# A nanobody against a bacterial response regulatory domain

The surface this nanobody covers is a helix bearing exposed hydrophobic side chains, together with neighbouring loops and an acidic patch at the start of a strand. It belongs to a bacterial response regulatory domain-containing protein.

Target sequence: MYRILIVDDNFENRQLLAEILREIAECDFAANGLEAVNAYNLSIKKNPYNLILLDIEMPGINGLEILKKIRESEKTAGIRLGEGVPIIIVTAYEKRFLEAFNYGCDDYVLKPIDPDILVKKIEQKMRI

Starting nanobody: QVQLQESGGGLVQAGGSLRLSCAASGITIENLLLAWYRQTPGKQRERIAIINRFGRAKYVDSVKGRFTISRDDAKNTMYLQMNSLIPEDTAVYYCNLILIVNGRETEFWGRGTQVTVSS

Computed backbone of the complex, before any changes:
């Protein structure tokens, strides 16, 4: 069972993602940037997340800032870019992925979520 | 003025290799997302490779393992190494700089270079 952090401010979205992933992962949730960064920082000390799902289109919340802060925390901890936690963004637009990719995300899934595509992309990132 | 100049295109036999270059002026490519596109007659342009500011790249399946995008920020130039070429790779190849801020995209395009792969 993988450990996955789901970052999304919408309760129903988090529940949907957790249900899709119930066979492959134990999911933790964060509804905002503070919760996400705190959860990530605690995880690296105890039981690291295998992947983060980050919805970057949360109203009133800068999802790219969350991505940047997680990557900054990794840099401070001595983790090189490309060696950090896999981050897949959830977005309605491919061009949002392009911006996030330039700031260090690893992949994307388009809304509306296709469960088979989501699981496939997660498993691709879990390969060694 | 931003200008992108592709070079290195031409005619090559199937199985051969080409290296495309894209030199930028009027803009510094450091910290930008860079891409190569290609277009065959009657079809839409297709993005085939992107490379981020840290040198990490992604490719479409049809070129993965055969093509390599790279960047040399000191020379303000990006490259596309094209190996194991097949006739289906025949197209005009365009370099592209992508500036995306808060979802707003500004793109700069080269004029294109023809690659022709003969059987």
């Amino acid at each position: 069972m993988y450990r996955i952090l789901i970052v999304d401010d919408n309760f129903e979205n988090r529940q949907l993602l957790a249900e899709i992933l119930r066979e492959i992962a134990e999911c933790d949730f964060a509804a905002n940037g503070l919760e996400a960064v705190n959860a990530y920082n605690l995880s690296i000390k105890k039981n690291p997340y295998n992947l983060i799902l980050l919805d970057i289109e949360m109203p009133g919340i800068n999802g790219l800032e969350i991505l940047k802060k997680i990557r900054e925390s990794e840099k401070t901890a001595g983790i090189r870019l490309g060696e950090g936690v896999p981050i897949i963004i959830v977005t309605a637009y491919e061009k949002r992925f392009l911006e996030a990719f330039n700031y260090g995300c690893d992949d994307y899934v388009l809304k509306p979520i296709d469960p088979d595509i989501l699981v496939k992309k997660i498993e691709q990132k879990m390969r060694i | 003025q931003v200008q992108l100049q592709e070079s290195g295109g031409g005619l090559v036999q199937a199985g051969g290799s080409l290296r495309l270059s894209c030199a930028a002026s009027g803009i510094t490519i450091e910290n930008l997302l860079l891409a190569w596109y290609r277009q065959t007659p009657g079809k839409q342009r297709e993005r085939i490779a992107i490379i981020n500011r840290f040198g990490r790249a992604k490719y479409v399946d049809s070129v993965k393992g055969r093509f390599t995008i790279s960047r040399d920020d000191a020379k303000n130039t990006m490259y596309l190494q094209m190996n194991s070429l097949i006739p289906e790779d025949t197209a005009v190849y365009y370099c592209n700089l992508i500036l995306i801020v808060n979802g707003r995209e500004t793109e700069f395009w080269g004029r294109g270079t023809q690659v022709t792969v003969s059987s």

All structures and outcomes here are predicted by computation, not measured. Numbering runs sequentially along each chain and follows no antibody scheme. Each step makes substitutions in the binder and is compared with the reference, the best design so far.

## Step 1: Asn52Met + Arg56Phe + Ile98Val

Q: In CDR2, Asn52 lies against target Phe101 and hydrogen-bonds to its backbone, while Arg56 touches target Gly82 and forms a salt bridge with Asp106. Ile98, in CDR3, grazes target Leu98. How does this hydrophobic trio fare?

A: It ranks far lower, and no reliable pose emerges. Losing the hydrogen bond and salt bridge is a plausible cause, though the substitutions cannot be judged separately.

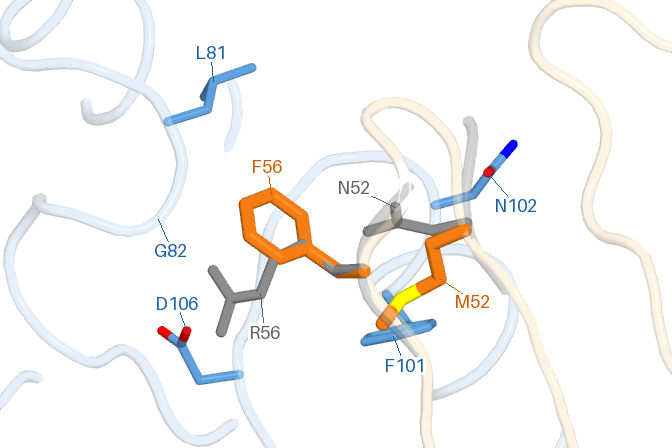
Arg56Phe and Asn52Met laid onto the earlier pose, with old side chains gray, new ones orange and target residues, including Phe101 and Asp106, blue. Each close-up shows one of several predicted models, with close polar atoms joined by dashes; only those that persist from model to model count as bonds in the text.

## Step 2: Phe54Trp

Q: Phe54, in CDR2, rests on target Leu81 and Tyr103. What does a larger ring do?

A: The design comes out ahead in the prediction and becomes the reference. Trp54 lies against target Arg71 and Gly104, and its backbone hydrogen-bonds to that of Gly82. The broader indole probably bridges this part of the surface better.

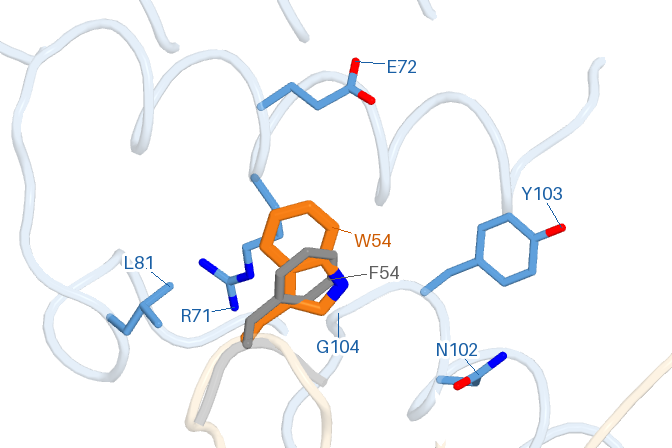
Phe54Trp near target Arg71, Leu81 and Gly104, with the old binder laid onto the new pose.

## Step 3: Ile100Val

Q: Ile100, in CDR3, contacts target Leu98 and Glu99. Does one methyl group matter?

A: The ranking is about level, so Ile100 stays. Valine contacts target Glu99 and Asn102, and new hydrogen bonds join binder Trp54 to the backbone of target Asn102 and the binder's Gly103 backbone to target Glu99. These changes seem to balance the lost Leu98 contact.

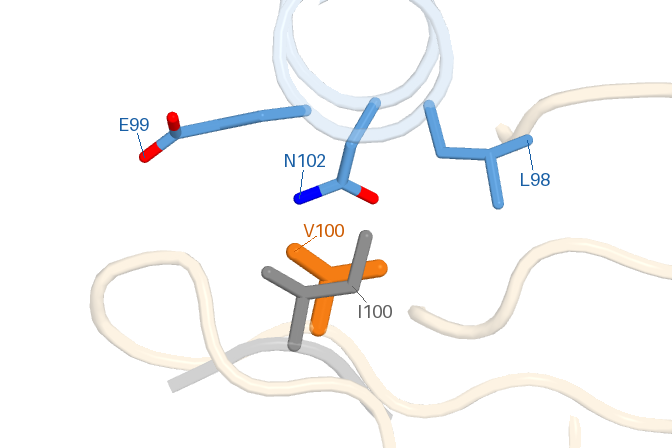
Ile100Val beside target Leu98, Glu99 and Asn102.

## Step 4: Asn52Val + Arg56Trp + Glu105Gly

Q: Asn52 bonds to the backbone of target Phe101. Arg56, though near the like-charged target Arg71, pairs with Asp106 and bonds to the Gly82 and Gly84 backbones. Glu105, in CDR3, brushes target Leu98. What follows from replacing all three?

A: The variant falls far behind, with no dependable pose. As in step 1, both polar CDR2 side chains are gone, which may explain it.

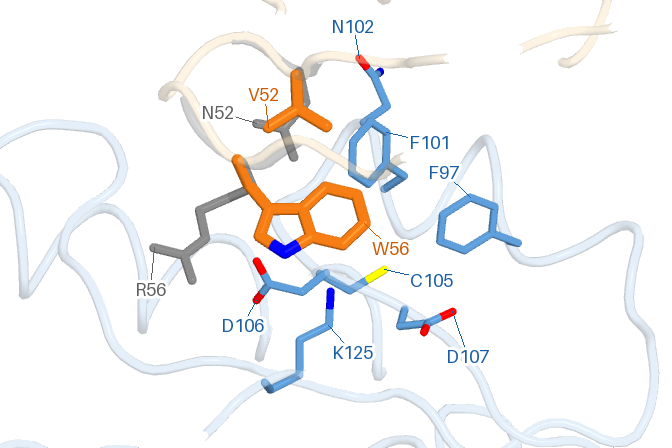
Arg56Trp and Asn52Val laid onto the earlier pose, near target Phe101 and Asp106.

## Step 5: Ile51Val

Q: Ile51, in CDR2, only skims target Phe101. How does a shorter side chain compare?

A: It ranks about the same and is not kept. Valine makes the same marginal contact, suggesting that this position adds little to the interface.

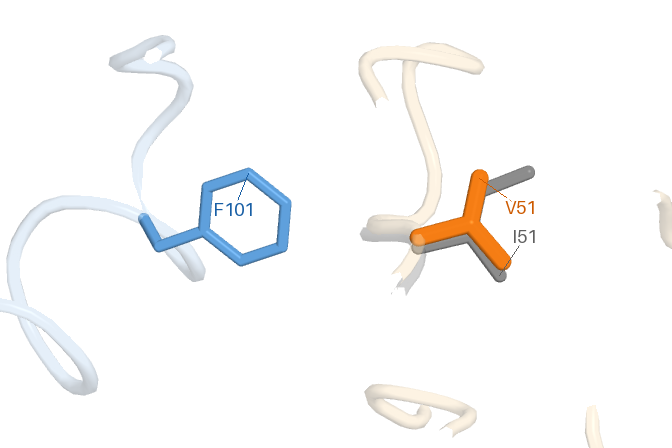
Ile51Val near target Phe101.

## Step 6: Ile50Pro + Trp54Met

Q: Ile50, in CDR2, sits against target Phe101. Trp54 covers target Arg71 and Gly104 and shares a backbone hydrogen bond with Gly82. Where do proline and methionine place the design?

A: Far below the reference. Pro50 still meets Phe101, and Met54 touches Leu81 and Gly104, but binder Arg56 loses its bonds to Gly82 and Gly84, despite a few new contacts elsewhere. Proline may distort the strand, or the missing indole may unsettle the loop.

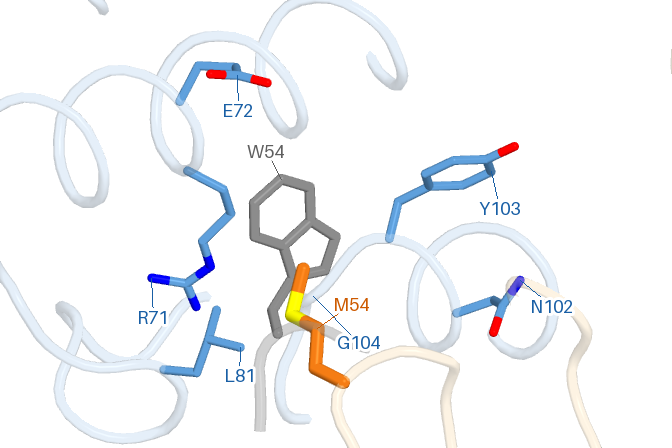
Trp54Met among target Arg71, Leu81 and Gly104.

## Step 7: Ile51Leu

Q: Ile51 has just its faint contact with target Phe101. Does moving its branch point matter?

A: The ranking hardly moves, and isoleucine stays. Leucine also skims Phe101. The two extra hydrogen bonds of step 3 reappear, so evidently they do not ensure a gain.

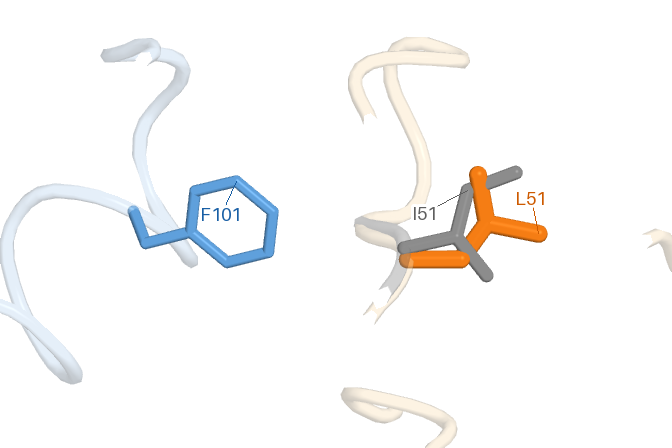
Ile51Leu near target Phe101.

## Step 8: Ile100Val + Glu105Asp

Q: Ile100 touches target Leu98 and Glu99, and binder Glu105 is at the edge of that leucine. What if both are shortened?

A: The pair comes out level and is set aside. Val100 again shifts to target Glu99 and Asn102, while Asp105 keeps the charge and slight contact, which probably explains its small effect.

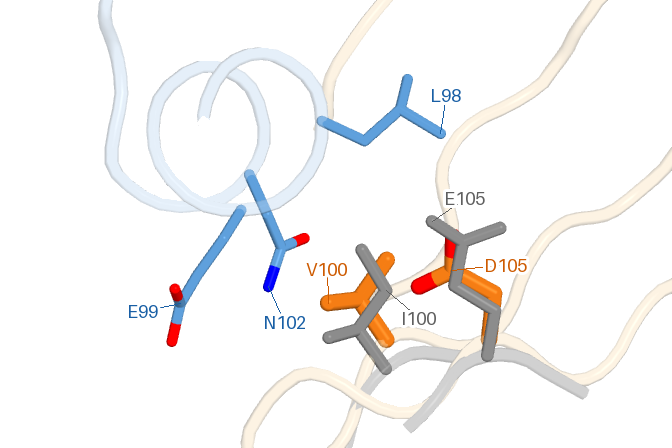
Ile100Val and Glu105Asp with target Leu98, Glu99 and Asn102.

## Step 9: Arg56Leu

Q: Arg56 engages target Asp106, Gly82 and Gly84, but also sits near the positive Arg71. How does an uncharged residue do?

A: It ranks worse. Leu56 keeps only a contact with Gly82, and binder Trp54 loses its backbone bond to that glycine. Binder Arg47 gains a salt bridge to target Glu94, yet the polar network of Arg56 appears to be worth more, even with the nearby like charge.

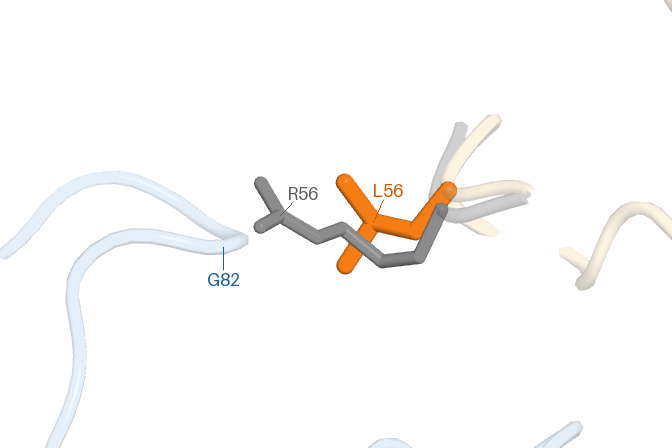
Arg56Leu beside target Gly82, with the old binder laid onto the new pose.

## Step 10: Asn52Leu

Q: Asn52 both touches target Phe101 and bonds to its backbone. What happens with a nonpolar side chain of similar size?

A: The design ranks far worse and has no trustworthy pose. Leucine cannot supply the amide's hydrogen bond, and would probably leave a target backbone group covered without a partner. The same loss could account for steps 1 and 4.

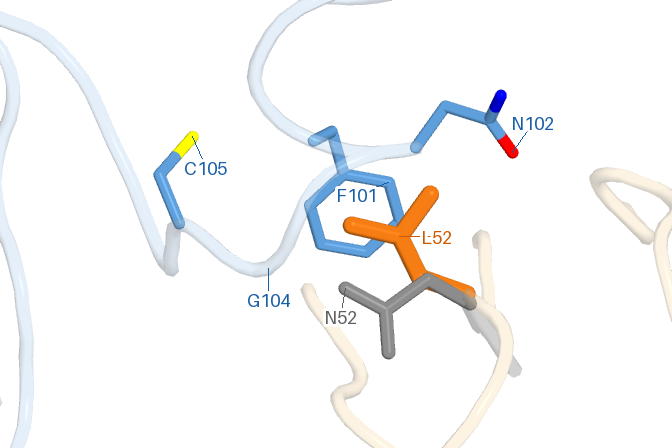
Asn52Leu laid onto the earlier pose, near target Phe101, Asn102 and Cys105.

## Step 11: Asn31Asp + Ile100Val + Asn102Asp

Q: Asn31, in CDR1, grazes target Asn102, and Ile100 contacts target Leu98 and Glu99. The binder's own Asn102, in CDR3, has no lasting partner. How does this combination rank?

A: Higher, and all three substitutions enter the reference. Val100 repeats the contacts and accompanying hydrogen bonds of step 3, while Asp31 and Asp102 only brush target Asn102 and Glu99, respectively. Valine alone was neutral, so one or both aspartates probably contribute, but their contacts do not show how.

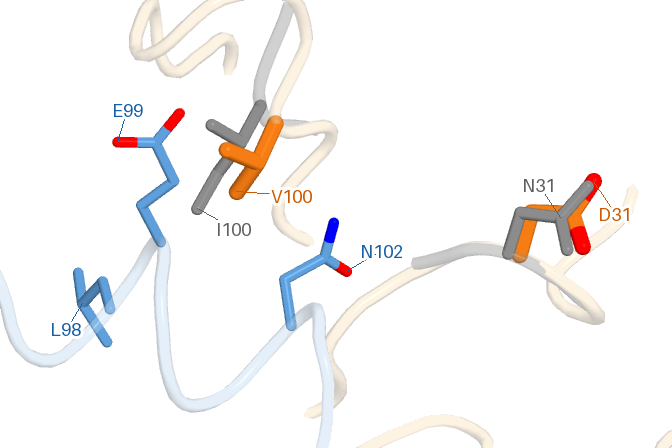
Ile100Val and Asn31Asp with target Leu98, Glu99 and Asn102.

## Step 12: Arg53Lys + Gly103Asp + Glu105Asp

Q: Arg53, in CDR2, lightly touches target Leu81 and Asn102. In CDR3, the Gly103 backbone bonds to target Glu99, and Glu105 skims target Leu98. What do these substitutions do together?

A: They leave the ranking about unchanged and are not adopted. Lys53, Asp103 and Asp105 just reach target Leu81, Glu99 and Leu98, respectively. The backbone bond and Val100's contact with Glu99 disappear, suggesting some tolerance at this edge.

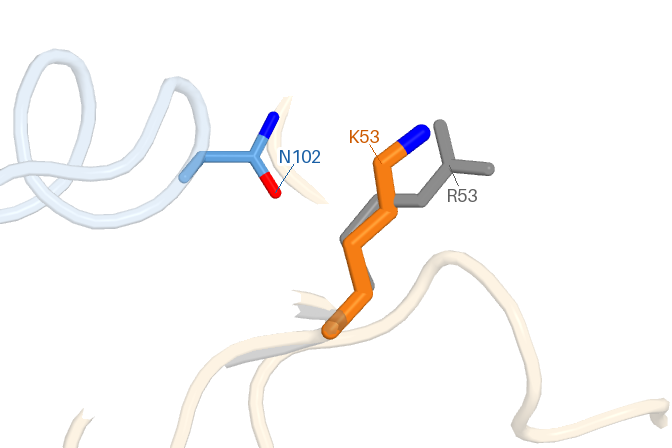
Arg53Lys near target Asn102.

## Step 13: Trp54Val + Val100Asn

Q: Trp54 spans target Arg71, Tyr103 and Gly104 and bonds to the Gly82 and Asn102 backbones. Val100 rests on target Glu99 and Asn102. How does this pair compare?

A: It comes out far behind. Val54 retains Arg71, Gly104 and the Gly82 bond but loses the rest, and Asn100 hardly reaches the target. Binder Lys58 loses its salt bridge to target Asp107, although binder Glu30 gains one to Lys75. Poorer packing at either substituted site could be responsible.

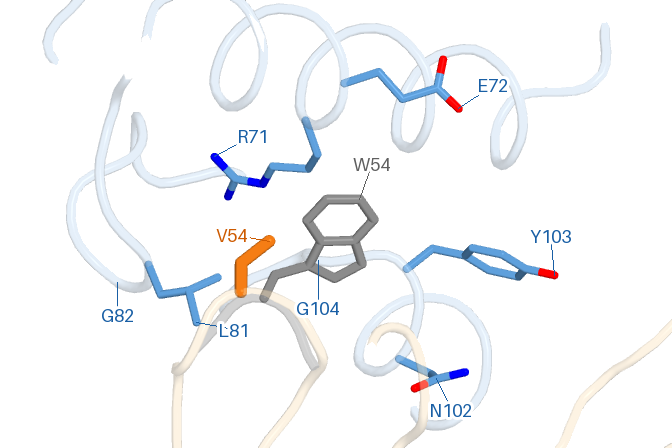
Trp54Val among target Arg71, Gly82, Tyr103 and Gly104.

## Step 14: Leu33Val

Q: Leu33, in CDR1, nestles against target Leu98, Phe101 and Asn102. What does trimming it do?

A: The prediction is roughly a tie, and Leu33 remains. Valine keeps Phe101 and Asn102, while binder Ile98 closes in on target Leu98, perhaps making up for the shorter reach.

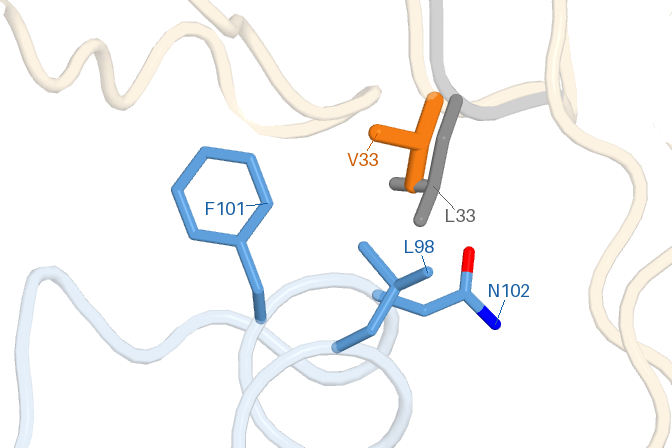
Leu33Val with target Leu98, Phe101 and Asn102.

## Step 15: Arg53Lys + Gly55His

Q: Arg53 brushes target Leu81 and Asn102, and its CDR2 neighbour Gly55 grazes target Gly82. How do lysine and histidine fare?

A: The design ranks better, and both are carried forward. His55 lies against target Leu81, Lys53 only skims it, and Trp54 loses its bond to target Asn102. Covering the leucine with a ring is a plausible benefit, though histidine is never tested alone.

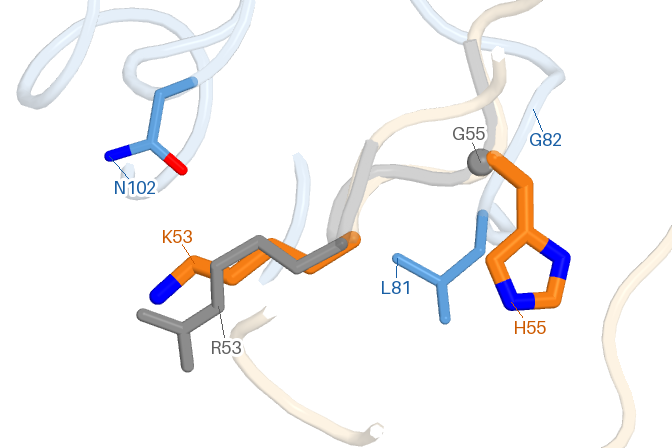
Gly55His and Arg53Lys near target Leu81, Gly82 and Asn102.

## Step 16: Ile50Leu

Q: Ile50 leans on target Phe101. Does its isomer behave differently?

A: The two rank about equally, so Ile50 stays. Leucine reaches target Phe97 as well as Phe101, but either aliphatic shape seems adequate for this aromatic patch.

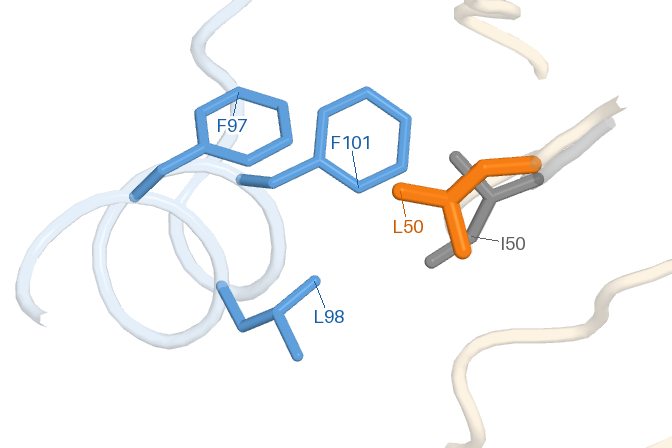
Ile50Leu beside target Phe97 and Phe101.

## Step 17: Val100His

Q: Val100 sits on target Glu99 and Asn102. What does an imidazole ring do here?

A: The variant ranks lower. His100 contacts target Leu98 and Glu99, but binder Leu33 and Glu105 lose hold of Leu98, and binder Gly103 loses its bond to Glu99. The ring may crowd its neighbours where valine and isoleucine fit.

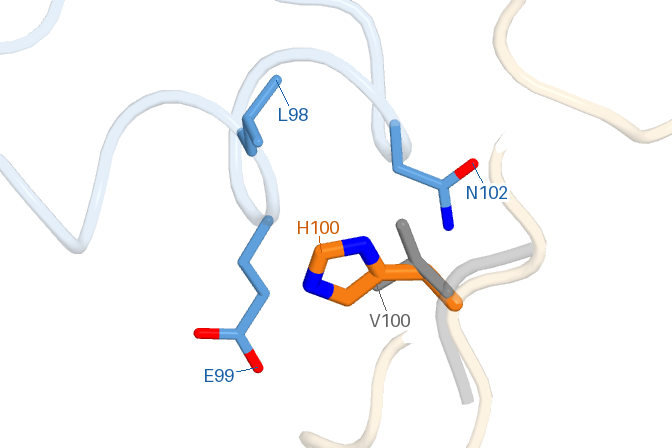
Val100His with target Leu98, Glu99 and Asn102.

## The resulting design

The best design is that of step 15, carrying Asn31Asp + Arg53Lys + Phe54Trp + Gly55His + Ile100Val + Asn102Asp. It ranks far above the start, and its interface is predicted with confidence.

Final nanobody: QVQLQESGGGLVQAGGSLRLSCAASGITIEDLLLAWYRQTPGKQRERIAIINKWHRAKYVDSVKGRFTISRDDAKNTMYLQMNSLIPEDTAVYYCNLILVVDGRETEFWGRGTQVTVSS

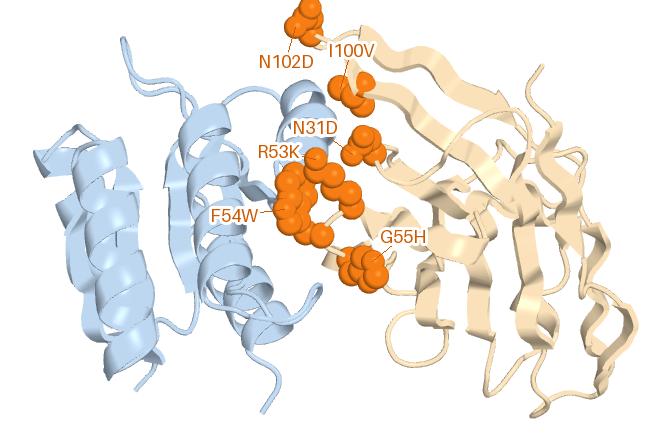
The whole final complex, with the target pale blue, the binder pale orange and side chains that differ from the start as orange spheres.

## What this target wants from a binder

The predictions favor an interface carried mainly by CDR2. Binder position 52 calls for asparagine, which in the final model bonds to the backbones of target Phe101 and Cys105. Position 56 suits arginine, which reaches target Asp106, Gly82 and Gly84, while binder Lys58 pairs with target Asp107. Tryptophan is preferred at 54, across target Arg71 and Asn102 to Gly104, and the best design has histidine at 55 over target Leu81.

Along the target helix around Leu98 and Phe101, the predictions favor modest aliphatic side chains at binder positions 33, 50 and 100, with latitude in their shape. Conservative changes at 51 and 105 appear to matter little.

The predictions argue against hydrophobic replacements at 52 or 56 and histidine at 100. Smaller residues at 54, proline at 50 and asparagine at 100 are also suspect, although each appears only alongside another substitution.